Scientist: The target is an HdeA/HdeB family protein with this sequence: MKRLIPLLLLLVVPPAFAEEQSAWQQQKCALYADAWSRALETVGPDDINYNFLASNENFIASGCMESAGICPRSNRERDIADLLTMVLMNEGAASTFAPFRC

The starting binder is a nanobody, numbered sequentially along its chain: QLQLVETGGGLVKPGGSLRLSCVVSGFTVSLYLMAWVRQAPGKELEWVSSIFSFFGSIYYEDSVKGRFTISTDNAKNTLYLQMSSLKPEDTAVYYCARGSVFTPGSISALDHWGQGTQVTVSS

Modelled complex:
């Protein structure tokens, strides 16, 4: 009885639920990463702090998993944060998917 | 700290032309949906045109389509409205505004506004 319950739980719950979340999570992260890349190309690197750059790259590299938050501090950084949040919401993501928090 | 300043309004005869300018400081115009909105005497606010340079998207209200042209100069962080074939019904205060969401034509989604510039089309 104990051997069958642990095995059934591992086979039934993690793979199916993880795959569905992973697909939507991957789509959101791809949209974010694309918008991030395009925003940097559009405005160039001026007035963007190293911490803002590194935090965004680490967020993307983690698969856009929940983070401690990325605080935009310059006008350019706030503009990028607003844009990325809007791009995600246009595609049906919650605004809370974006990592921008102070 | 955010500032939008409209200029270029004035008195013009029917059929004439004006170019409105909106000089922006405190944010990057190319990364936002930018709009022109007008208010004629005694009337409600009316959306006129929007541009989202990041997406390459441009929108016009039906009554101005073909007569008005919205554009940006991103190097000067400036929004323009070129108005031609002006009519008396174009008489209004024209406002430059910014939206943080992609809802072209929505006035309620505009979060920062200029003080407006008067356009008067009269004989």
């Amino acid at each position: 009885m104990k051997r069958l319950i642990p095995l059934l739980l591992l086979l039934v719950v993690p793979p199916a639920f993880a795959e569905e979340q992973s697909a939507w999570q991957q789509q959101k992260c791809a949209l974010y990463a694309d918008a991030w890349s395009r925003a940097l190309e559009t405005v160039g690197p001026d007035d963007i702090n190293y911490n803002f750059l590194a935090s965004n790259e680490n967020f993307i590299a983690s698969g856009c998993m929940e983070s401690a938050g990325i605080c935009p501090r310059s006008n350019r950084e706030r503009d990028i944060a607003d844009l990325l949040t809007m791009v995600l919401m246009n595609e049906g993501a919650a605004s809370t998917f974006a990592p921008f928090r102070c | 700290q955010l500032q939008l300043v409209e200029t270029g309004g004035g008195l013009v005869k029917p059929g004439g032309s004006l170019r409105l300018s909106c000089v922006v400081s405190g944010f990057t115009v190319s990364l936002y949906l930018m709009a022109w909105v007008r208010q004629a005497p005694g009337k409600e606010l009316e959306w006129v045109s929007s541009i989202f340079s990041f997406f390459g998207s441009i929108y016009y209200e039906d009554s101005v389509k073909g007569r008005f042209t919205i554009s940006t100069d991103n190097a000067k962080n400036t929004l323009y409205l070129q108005m031609s074939s002006l009519k008396p019904e174009d008489t209004a205060v024209y406002y430059c505004a910014r939206g943080s969401v992609f809802t072209p034509g929505s006035i309620s989604a505009l979060d920062h506004w200029g003080q407006g510039t008067q356009v008067t089309v009269s004989s």

Where do they meet?

Colleague: On a helical surface of the target, where nonpolar Ala39, Val43, Leu83, Met86 and Val87 lie alongside charged Arg38, Arg76, Asp79 and Asp82. The nanobody approaches with its binding loops, CDR1, CDR2 and CDR3. Every structure and binding outcome here is computed, not measured.

Scientist: What does p.Leu31Tyr do in CDR1?

Colleague: Predicted affinity is lower than for the start, our baseline. The binder's Leu31 rests against target Val43 and Asp79, whereas the tyrosine variant cannot be placed reliably. The ring may be too bulky for that space.

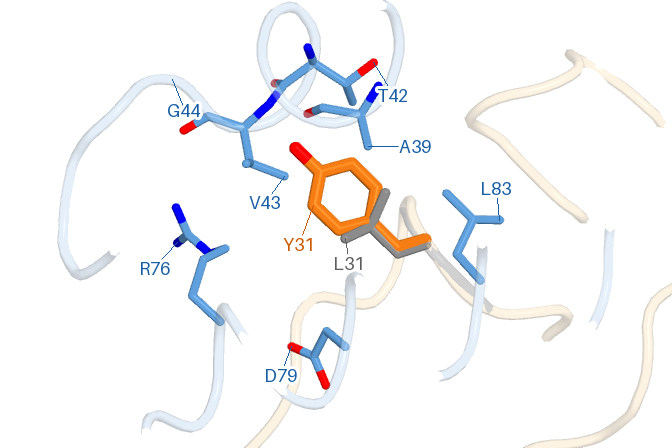
The p.Leu31Tyr variant overlaid on the earlier pose near target Val43 and Asp79, with the old side chain gray, the new one orange and target residues blue. Each close-up shows one of several predicted models, with close polar atoms joined by dashes; the discussion ignores those that don't recur across predictions.

Scientist: And p.Thr28Ala, in the same loop?

Colleague: It is predicted to diminish binding. Threonine hydrogen-bonds to target Arg76 and Asp79, and its backbone also bonds to Asp79. The alanine variant's pose is uncertain, but a methyl group plausibly suits this charged patch less than a small polar side chain.

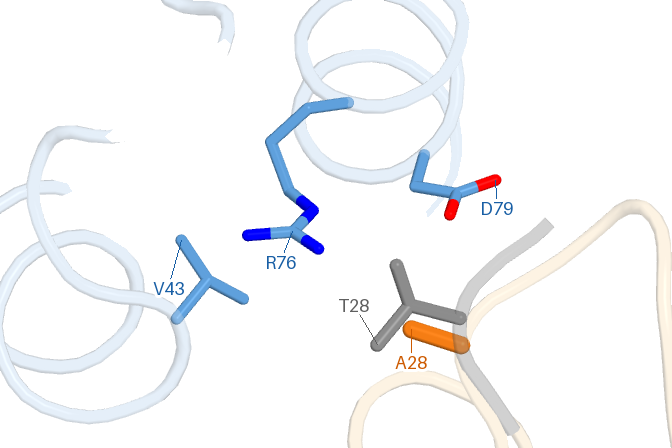
The p.Thr28Ala swap beside target Val43, Arg76 and Asp79.

Scientist: How does p.Phe54Asn fare in CDR2?

Colleague: Its predicted affinity is lower. Phenylalanine lies against target Arg38, Ala39 and Leu83, with a backbone hydrogen bond to Arg38. No dependable pose emerges with asparagine, which is probably too small and polar to cover that surface.

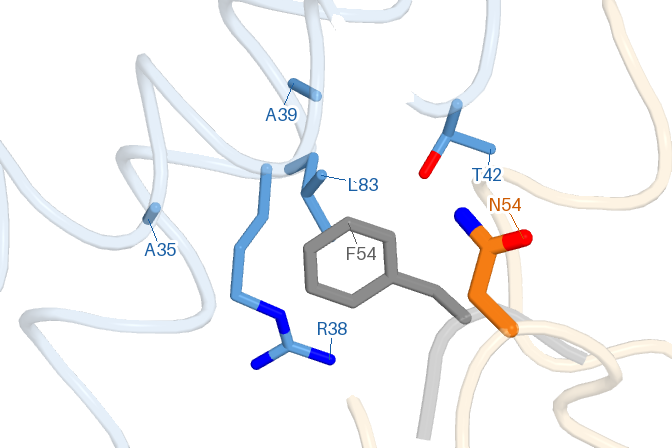
The p.Phe54Asn variant on the earlier pose, with target Arg38, Ala39 and Leu83.

Scientist: What about p.Arg98Asp, at the base of CDR3?

Colleague: That charge reversal is predicted to diminish binding. The arginine has no consistent target contact and the variant's placement is unclear, so contacts don't explain it. Added negative charge might be unwelcome near target Asp82.

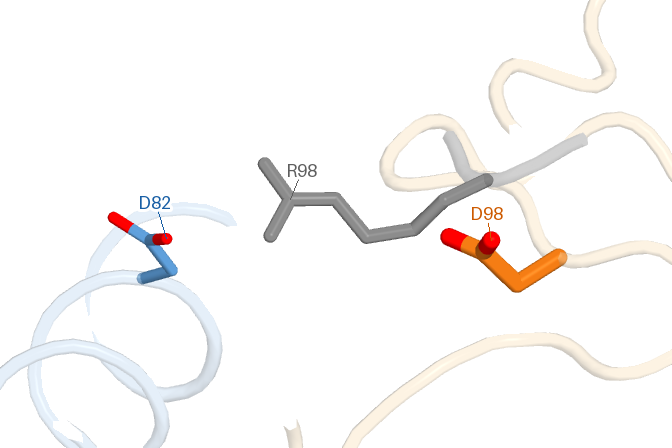
The p.Arg98Asp swap with target Asp82.

Scientist: Back in CDR1, what comes of p.Tyr32Lys?

Colleague: Lower predicted affinity. Tyrosine both presses against and hydrogen-bonds to target Asp79 and Asp82. Lysine would complement their charge, yet the variant has no trustworthy pose. Perhaps a flexible chain cannot replace a rigid ring holding a hydroxyl in place.

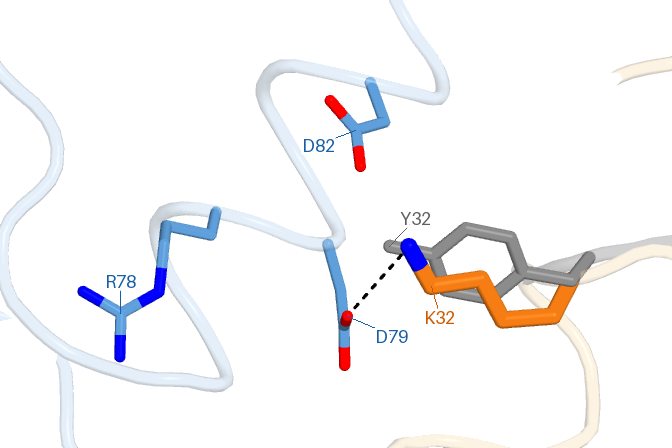
The p.Tyr32Lys swap among target Arg78, Asp79 and Asp82.

Scientist: Suppose p.Tyr32Phe comes with p.Phe52Pro in CDR2?

Colleague: Together they are predicted to diminish binding, and the pose is unresolved. Position 32 gives up the hydroxyl that can bond to the target's aspartates, while position 52 gives up the ring that touches target Leu83 and Met86. Neither swap can be blamed separately.

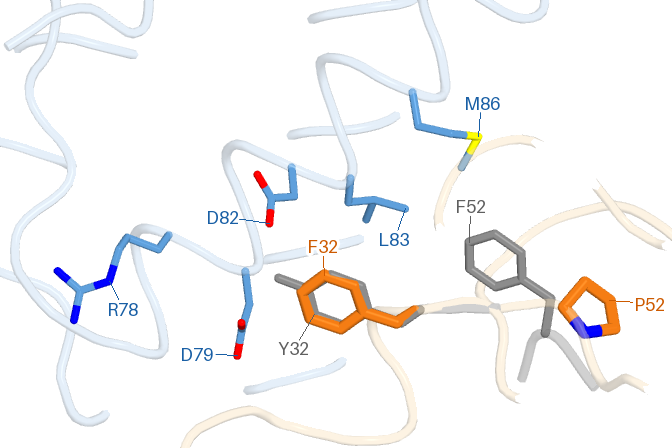
The p.Tyr32Phe and p.Phe52Pro variant on the earlier pose, with target Asp79, Asp82, Leu83 and Met86.

Scientist: What happens with p.Ser100Leu in CDR3?

Colleague: Predicted affinity is higher, and this variant becomes the baseline. Serine only grazes target Met86, while leucine settles against target Asp82. The binder's Tyr32 gains contact with Met86, although its Phe102 loses that contact and its Thr28 loses the bond to target Arg76. The larger side chain may fill space that serine leaves open.

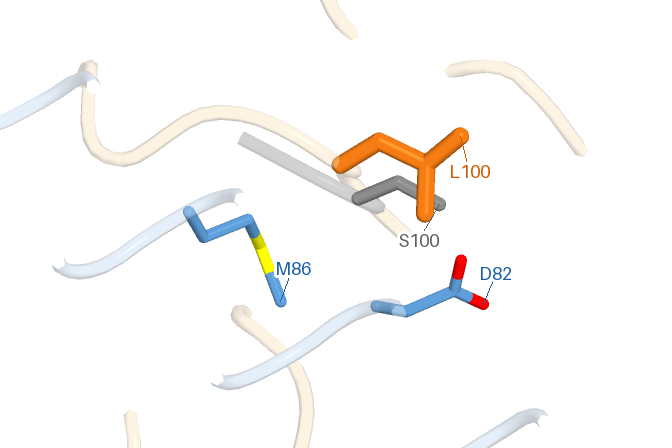
The p.Ser100Leu swap beside target Asp82 and Met86.

Scientist: From there, what do p.Ser30Tyr and p.Leu31Tyr do in CDR1?

Colleague: They are predicted to diminish binding greatly. In the baseline, Ser30 hardly reaches target Thr42, and Leu31 sits against target Val43 and Asp79. The variant finds no convincing arrangement. Crowding would fit the earlier tyrosine result at 31, though the share due to position 30 is unknown.

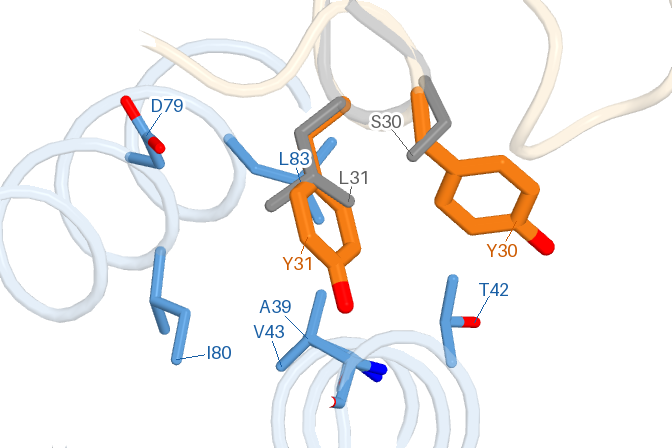
The p.Ser30Tyr and p.Leu31Tyr variant on the earlier pose, near target Thr42, Val43 and Asp79.

Scientist: And p.Val101Ile in CDR3?

Colleague: Predicted affinity is essentially unchanged, so valine stays. Both side chains merely brush target Met86, and the extra carbon appears to add no useful packing.

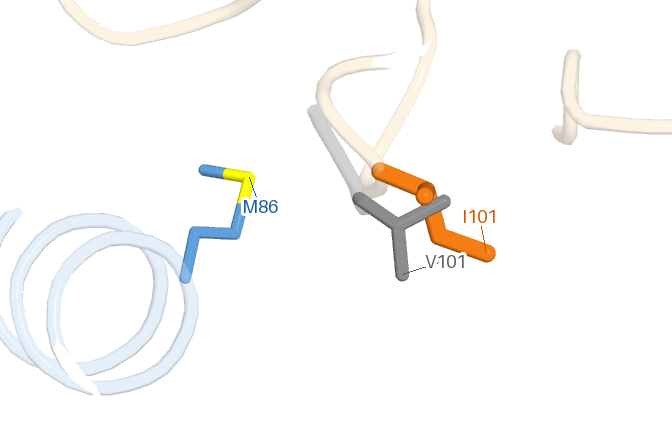
The p.Val101Ile swap next to target Met86.

Scientist: How does p.Tyr32Lys behave with Leu100 in the binder?

Colleague: Predicted affinity is far lower. Tyrosine now touches target Met86 as well as bonding to Asp79 and Asp82, so there may be more to lose. The lysine variant's position is too uncertain to assign contacts.

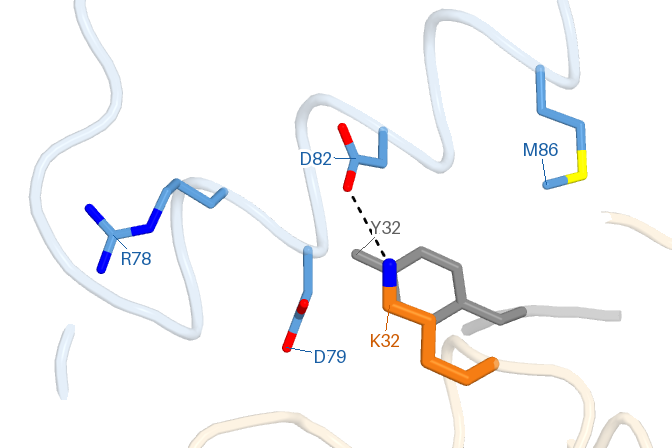
The p.Tyr32Lys swap with target Asp79, Asp82 and Met86.

Scientist: What does p.Thr28Lys give?

Colleague: Much lower predicted affinity. Threonine bonds to target Asp79 through both side chain and backbone, while the lysine variant has no settled pose. A long, positive side chain may fit poorly so near target Arg76.

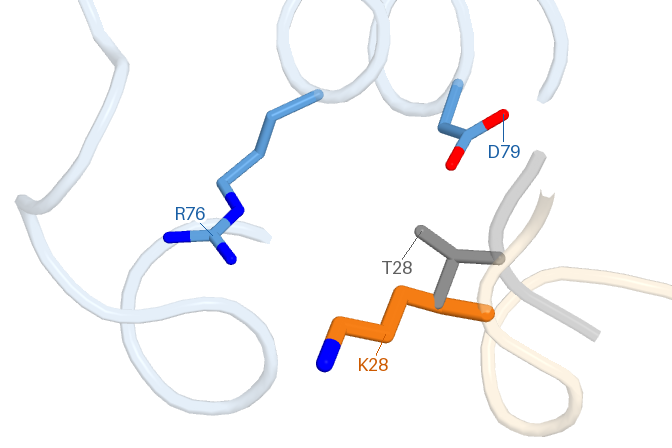
The p.Thr28Lys swap near target Arg76 and Asp79.

Scientist: What is the effect of p.Phe52Ile in CDR2?

Colleague: Predicted binding holds about level, and the baseline keeps phenylalanine. Isoleucine lacks the ring's steady contacts with target Leu83 and Met86, but binder Val101 and Leu100 pick those up, respectively. Meanwhile, binder Tyr32 parts from target Met86, and binder Phe55 from target Val87. The packing seems able to redistribute, making this ring dispensable.

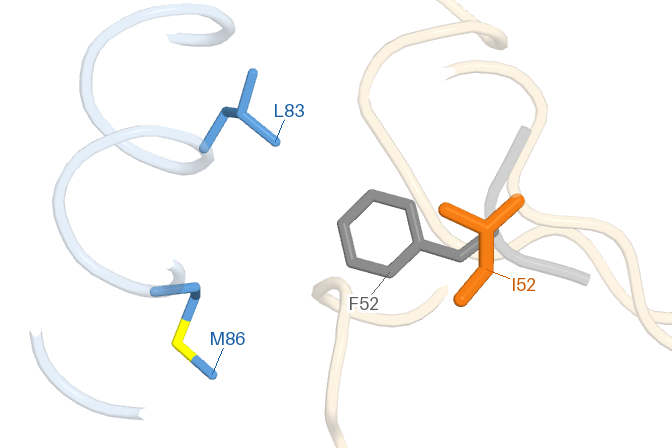
The p.Phe52Ile swap beside target Leu83 and Met86.

Scientist: How about p.Leu31Gln?

Colleague: It is predicted to diminish binding sharply. Leucine's fit against target Val43 and Asp79 gives way to an uncertain pose. Since polar glutamine and bulky tyrosine both fare poorly, I infer a preference for a medium-sized nonpolar side chain.

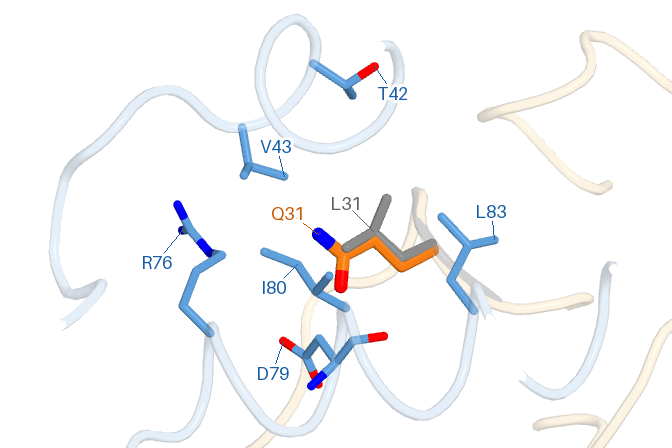
The p.Leu31Gln variant on the earlier pose, near target Val43, Asp79 and Ile80.

Scientist: And p.Phe54Tyr in CDR2?

Colleague: Predicted affinity is lower. The ring still meets target Arg38, Ala39 and Leu83, but a hydrogen bond to the backbone of target Ala35 replaces the one to Arg38. Binder Thr28 regains target Arg76, and binder Leu31 reaches target Thr42 and Ile80. However, binder Tyr32 and Leu100 lose their packing against target Met86 and Asp82, respectively. Accommodating the hydroxyl may shift the binder at a net cost.

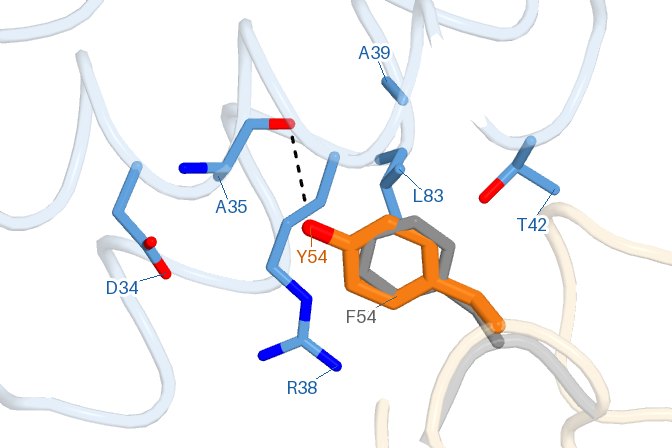
The p.Phe54Tyr swap among target Ala35, Arg38, Ala39 and Leu83.

Scientist: What comes of p.Val101Ser in CDR3?

Colleague: It is predicted to boost binding greatly, and it joins Leu100 in the baseline. Serine, like valine, only skims target Met86. The gains lie elsewhere: binder Phe55 now meets target Leu83, and binder Phe102 meets target Met86 and Val87. Valine and isoleucine both branch close to the backbone, so small, unbranched serine may let the loop settle more favorably.

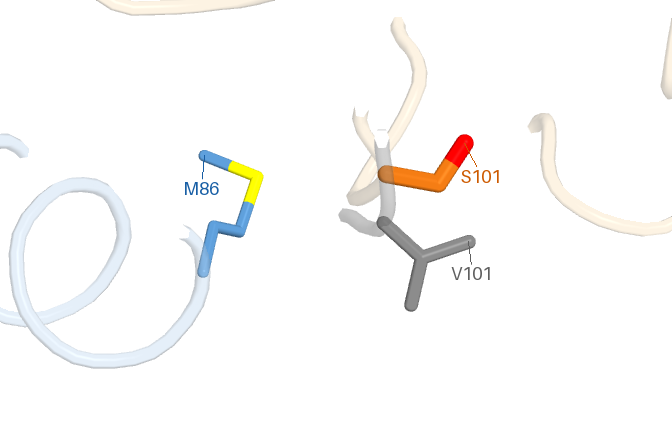
The p.Val101Ser swap next to target Met86.

Scientist: What if p.Tyr32Asp is paired with p.Phe52Trp?

Colleague: Predicted affinity is far lower, with no reliable placement. Aspartate would put negative charge where tyrosine engages target Asp79, Asp82 and Met86, and tryptophan would enlarge the ring that rests on target Leu83. Repulsion or crowding could be responsible, but the pair doesn't separate them.

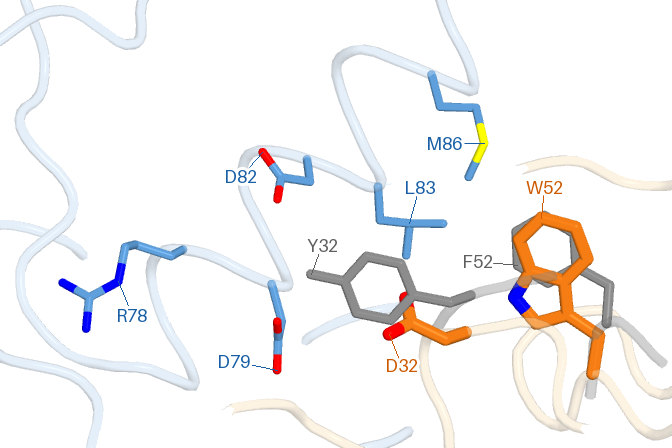
The p.Tyr32Asp and p.Phe52Trp swaps with target Asp79, Asp82, Leu83 and Met86.

Scientist: How does p.Thr28Asn compare?

Colleague: Predicted affinity is about the same, so threonine remains. Asparagine keeps the backbone bond to target Asp79 but not the side-chain bond, and binder Leu31 gains contact with target Thr42. Taken with alanine and lysine, this suggests that compact size and polarity matter more than that particular side-chain bond.

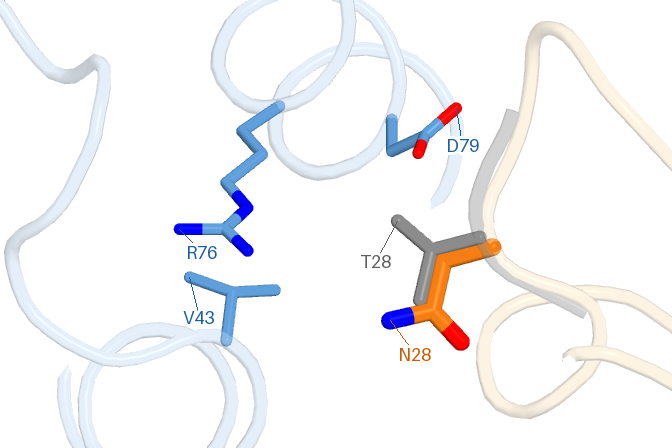
The p.Thr28Asn swap beside target Val43, Arg76 and Asp79.

Scientist: And p.Phe27Ile in CDR1 together with p.Phe102Met in CDR3?

Colleague: The pair is predicted to boost binding, and both enter the baseline. Either residue at 27 scarcely reaches target Asp79, and methionine at 102 covers target Met86, Val87 and Asn90 as phenylalanine does. Binder Thr28 recovers its hydrogen bond to target Arg76. Isoleucine might adjust CDR1, or flexible methionine might fit more closely, but neither can take the credit alone.

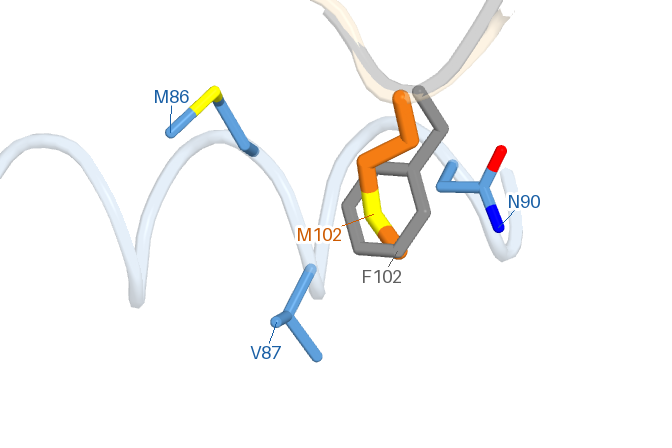
The p.Phe102Met swap with target Met86, Val87 and Asn90.

Scientist: What about p.Tyr32Lys with p.Ser101Val?

Colleague: Predicted affinity is much lower. Lysine forms salt bridges with target Asp79 and Asp82 and still lies against Asp79, but lacks tyrosine's packing against Asp82 and Met86. Valine has no steady contact, where serine grazes Met86. Binder Phe52 gains Met86, while binder Phe54, Leu100 and Met102 lose target Thr42, Asp82 and Val87, respectively. Earlier comparisons disfavor each incoming residue, so both probably contribute, and the salt bridges do not make up the difference.

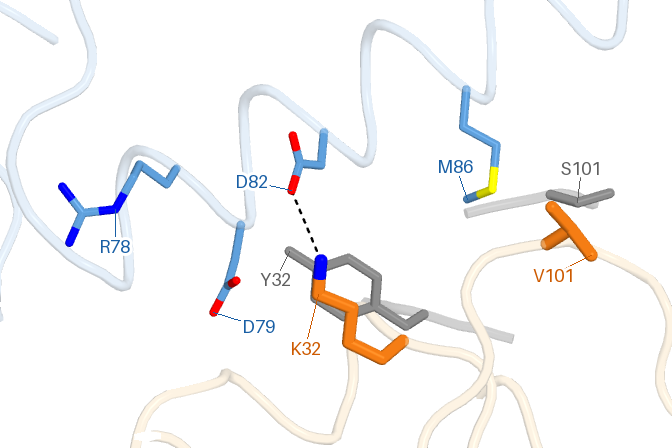
The p.Tyr32Lys and p.Ser101Val swaps near target Asp79, Asp82 and Met86.

Scientist: Which design ranks highest overall?

Colleague: The one carrying p.Phe27Ile, p.Ser100Leu, p.Val101Ser and p.Phe102Met. Its predicted affinity is far higher than the start's, and its interface is modelled with confidence. Its sequence is: QLQLVETGGGLVKPGGSLRLSCVVSGITVSLYLMAWVRQAPGKELEWVSSIFSFFGSIYYEDSVKGRFTISTDNAKNTLYLQMSSLKPEDTAVYYCARGLSMTPGSISALDHWGQGTQVTVSS

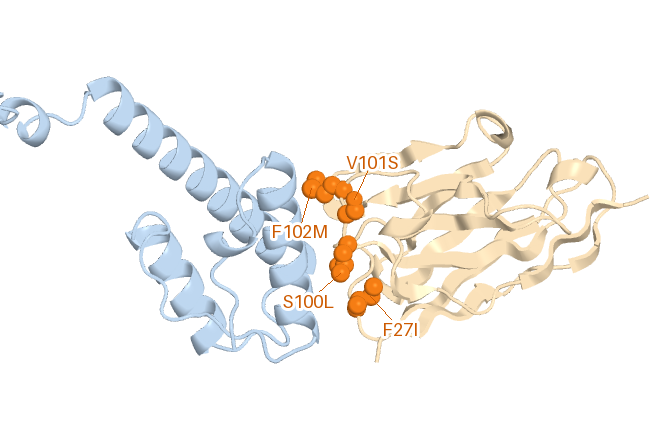
The whole final complex, with the target pale blue, the binder pale orange and side chains that differ from the start as orange spheres.

Scientist: So what does this target want from a binder?

Colleague: In CDR1, the predictions favor a compact polar residue at 28 facing target Asp79, leucine at 31 against target Val43, and tyrosine at 32 to combine packing with hydrogen bonds to target Asp79 and Asp82. In CDR2, they favor phenylalanine at 54, across target Arg38, Ala39, Thr42 and Leu83. Position 52 accepts phenylalanine or isoleucine, and Phe55 covers target Val87, though no variant tests it.

In CDR3, they favor leucine at 100 against target Asp82, a small serine at 101, and methionine at 102 over target Met86, Val87 and Asn90, that methionine being assessed only alongside isoleucine at 27. They argue against alanine or lysine at 28, bulky or polar replacements at 31, asparagine or tyrosine at 54, aspartate at 98, and trading the ring at 32 for a charge, even one that complements the target.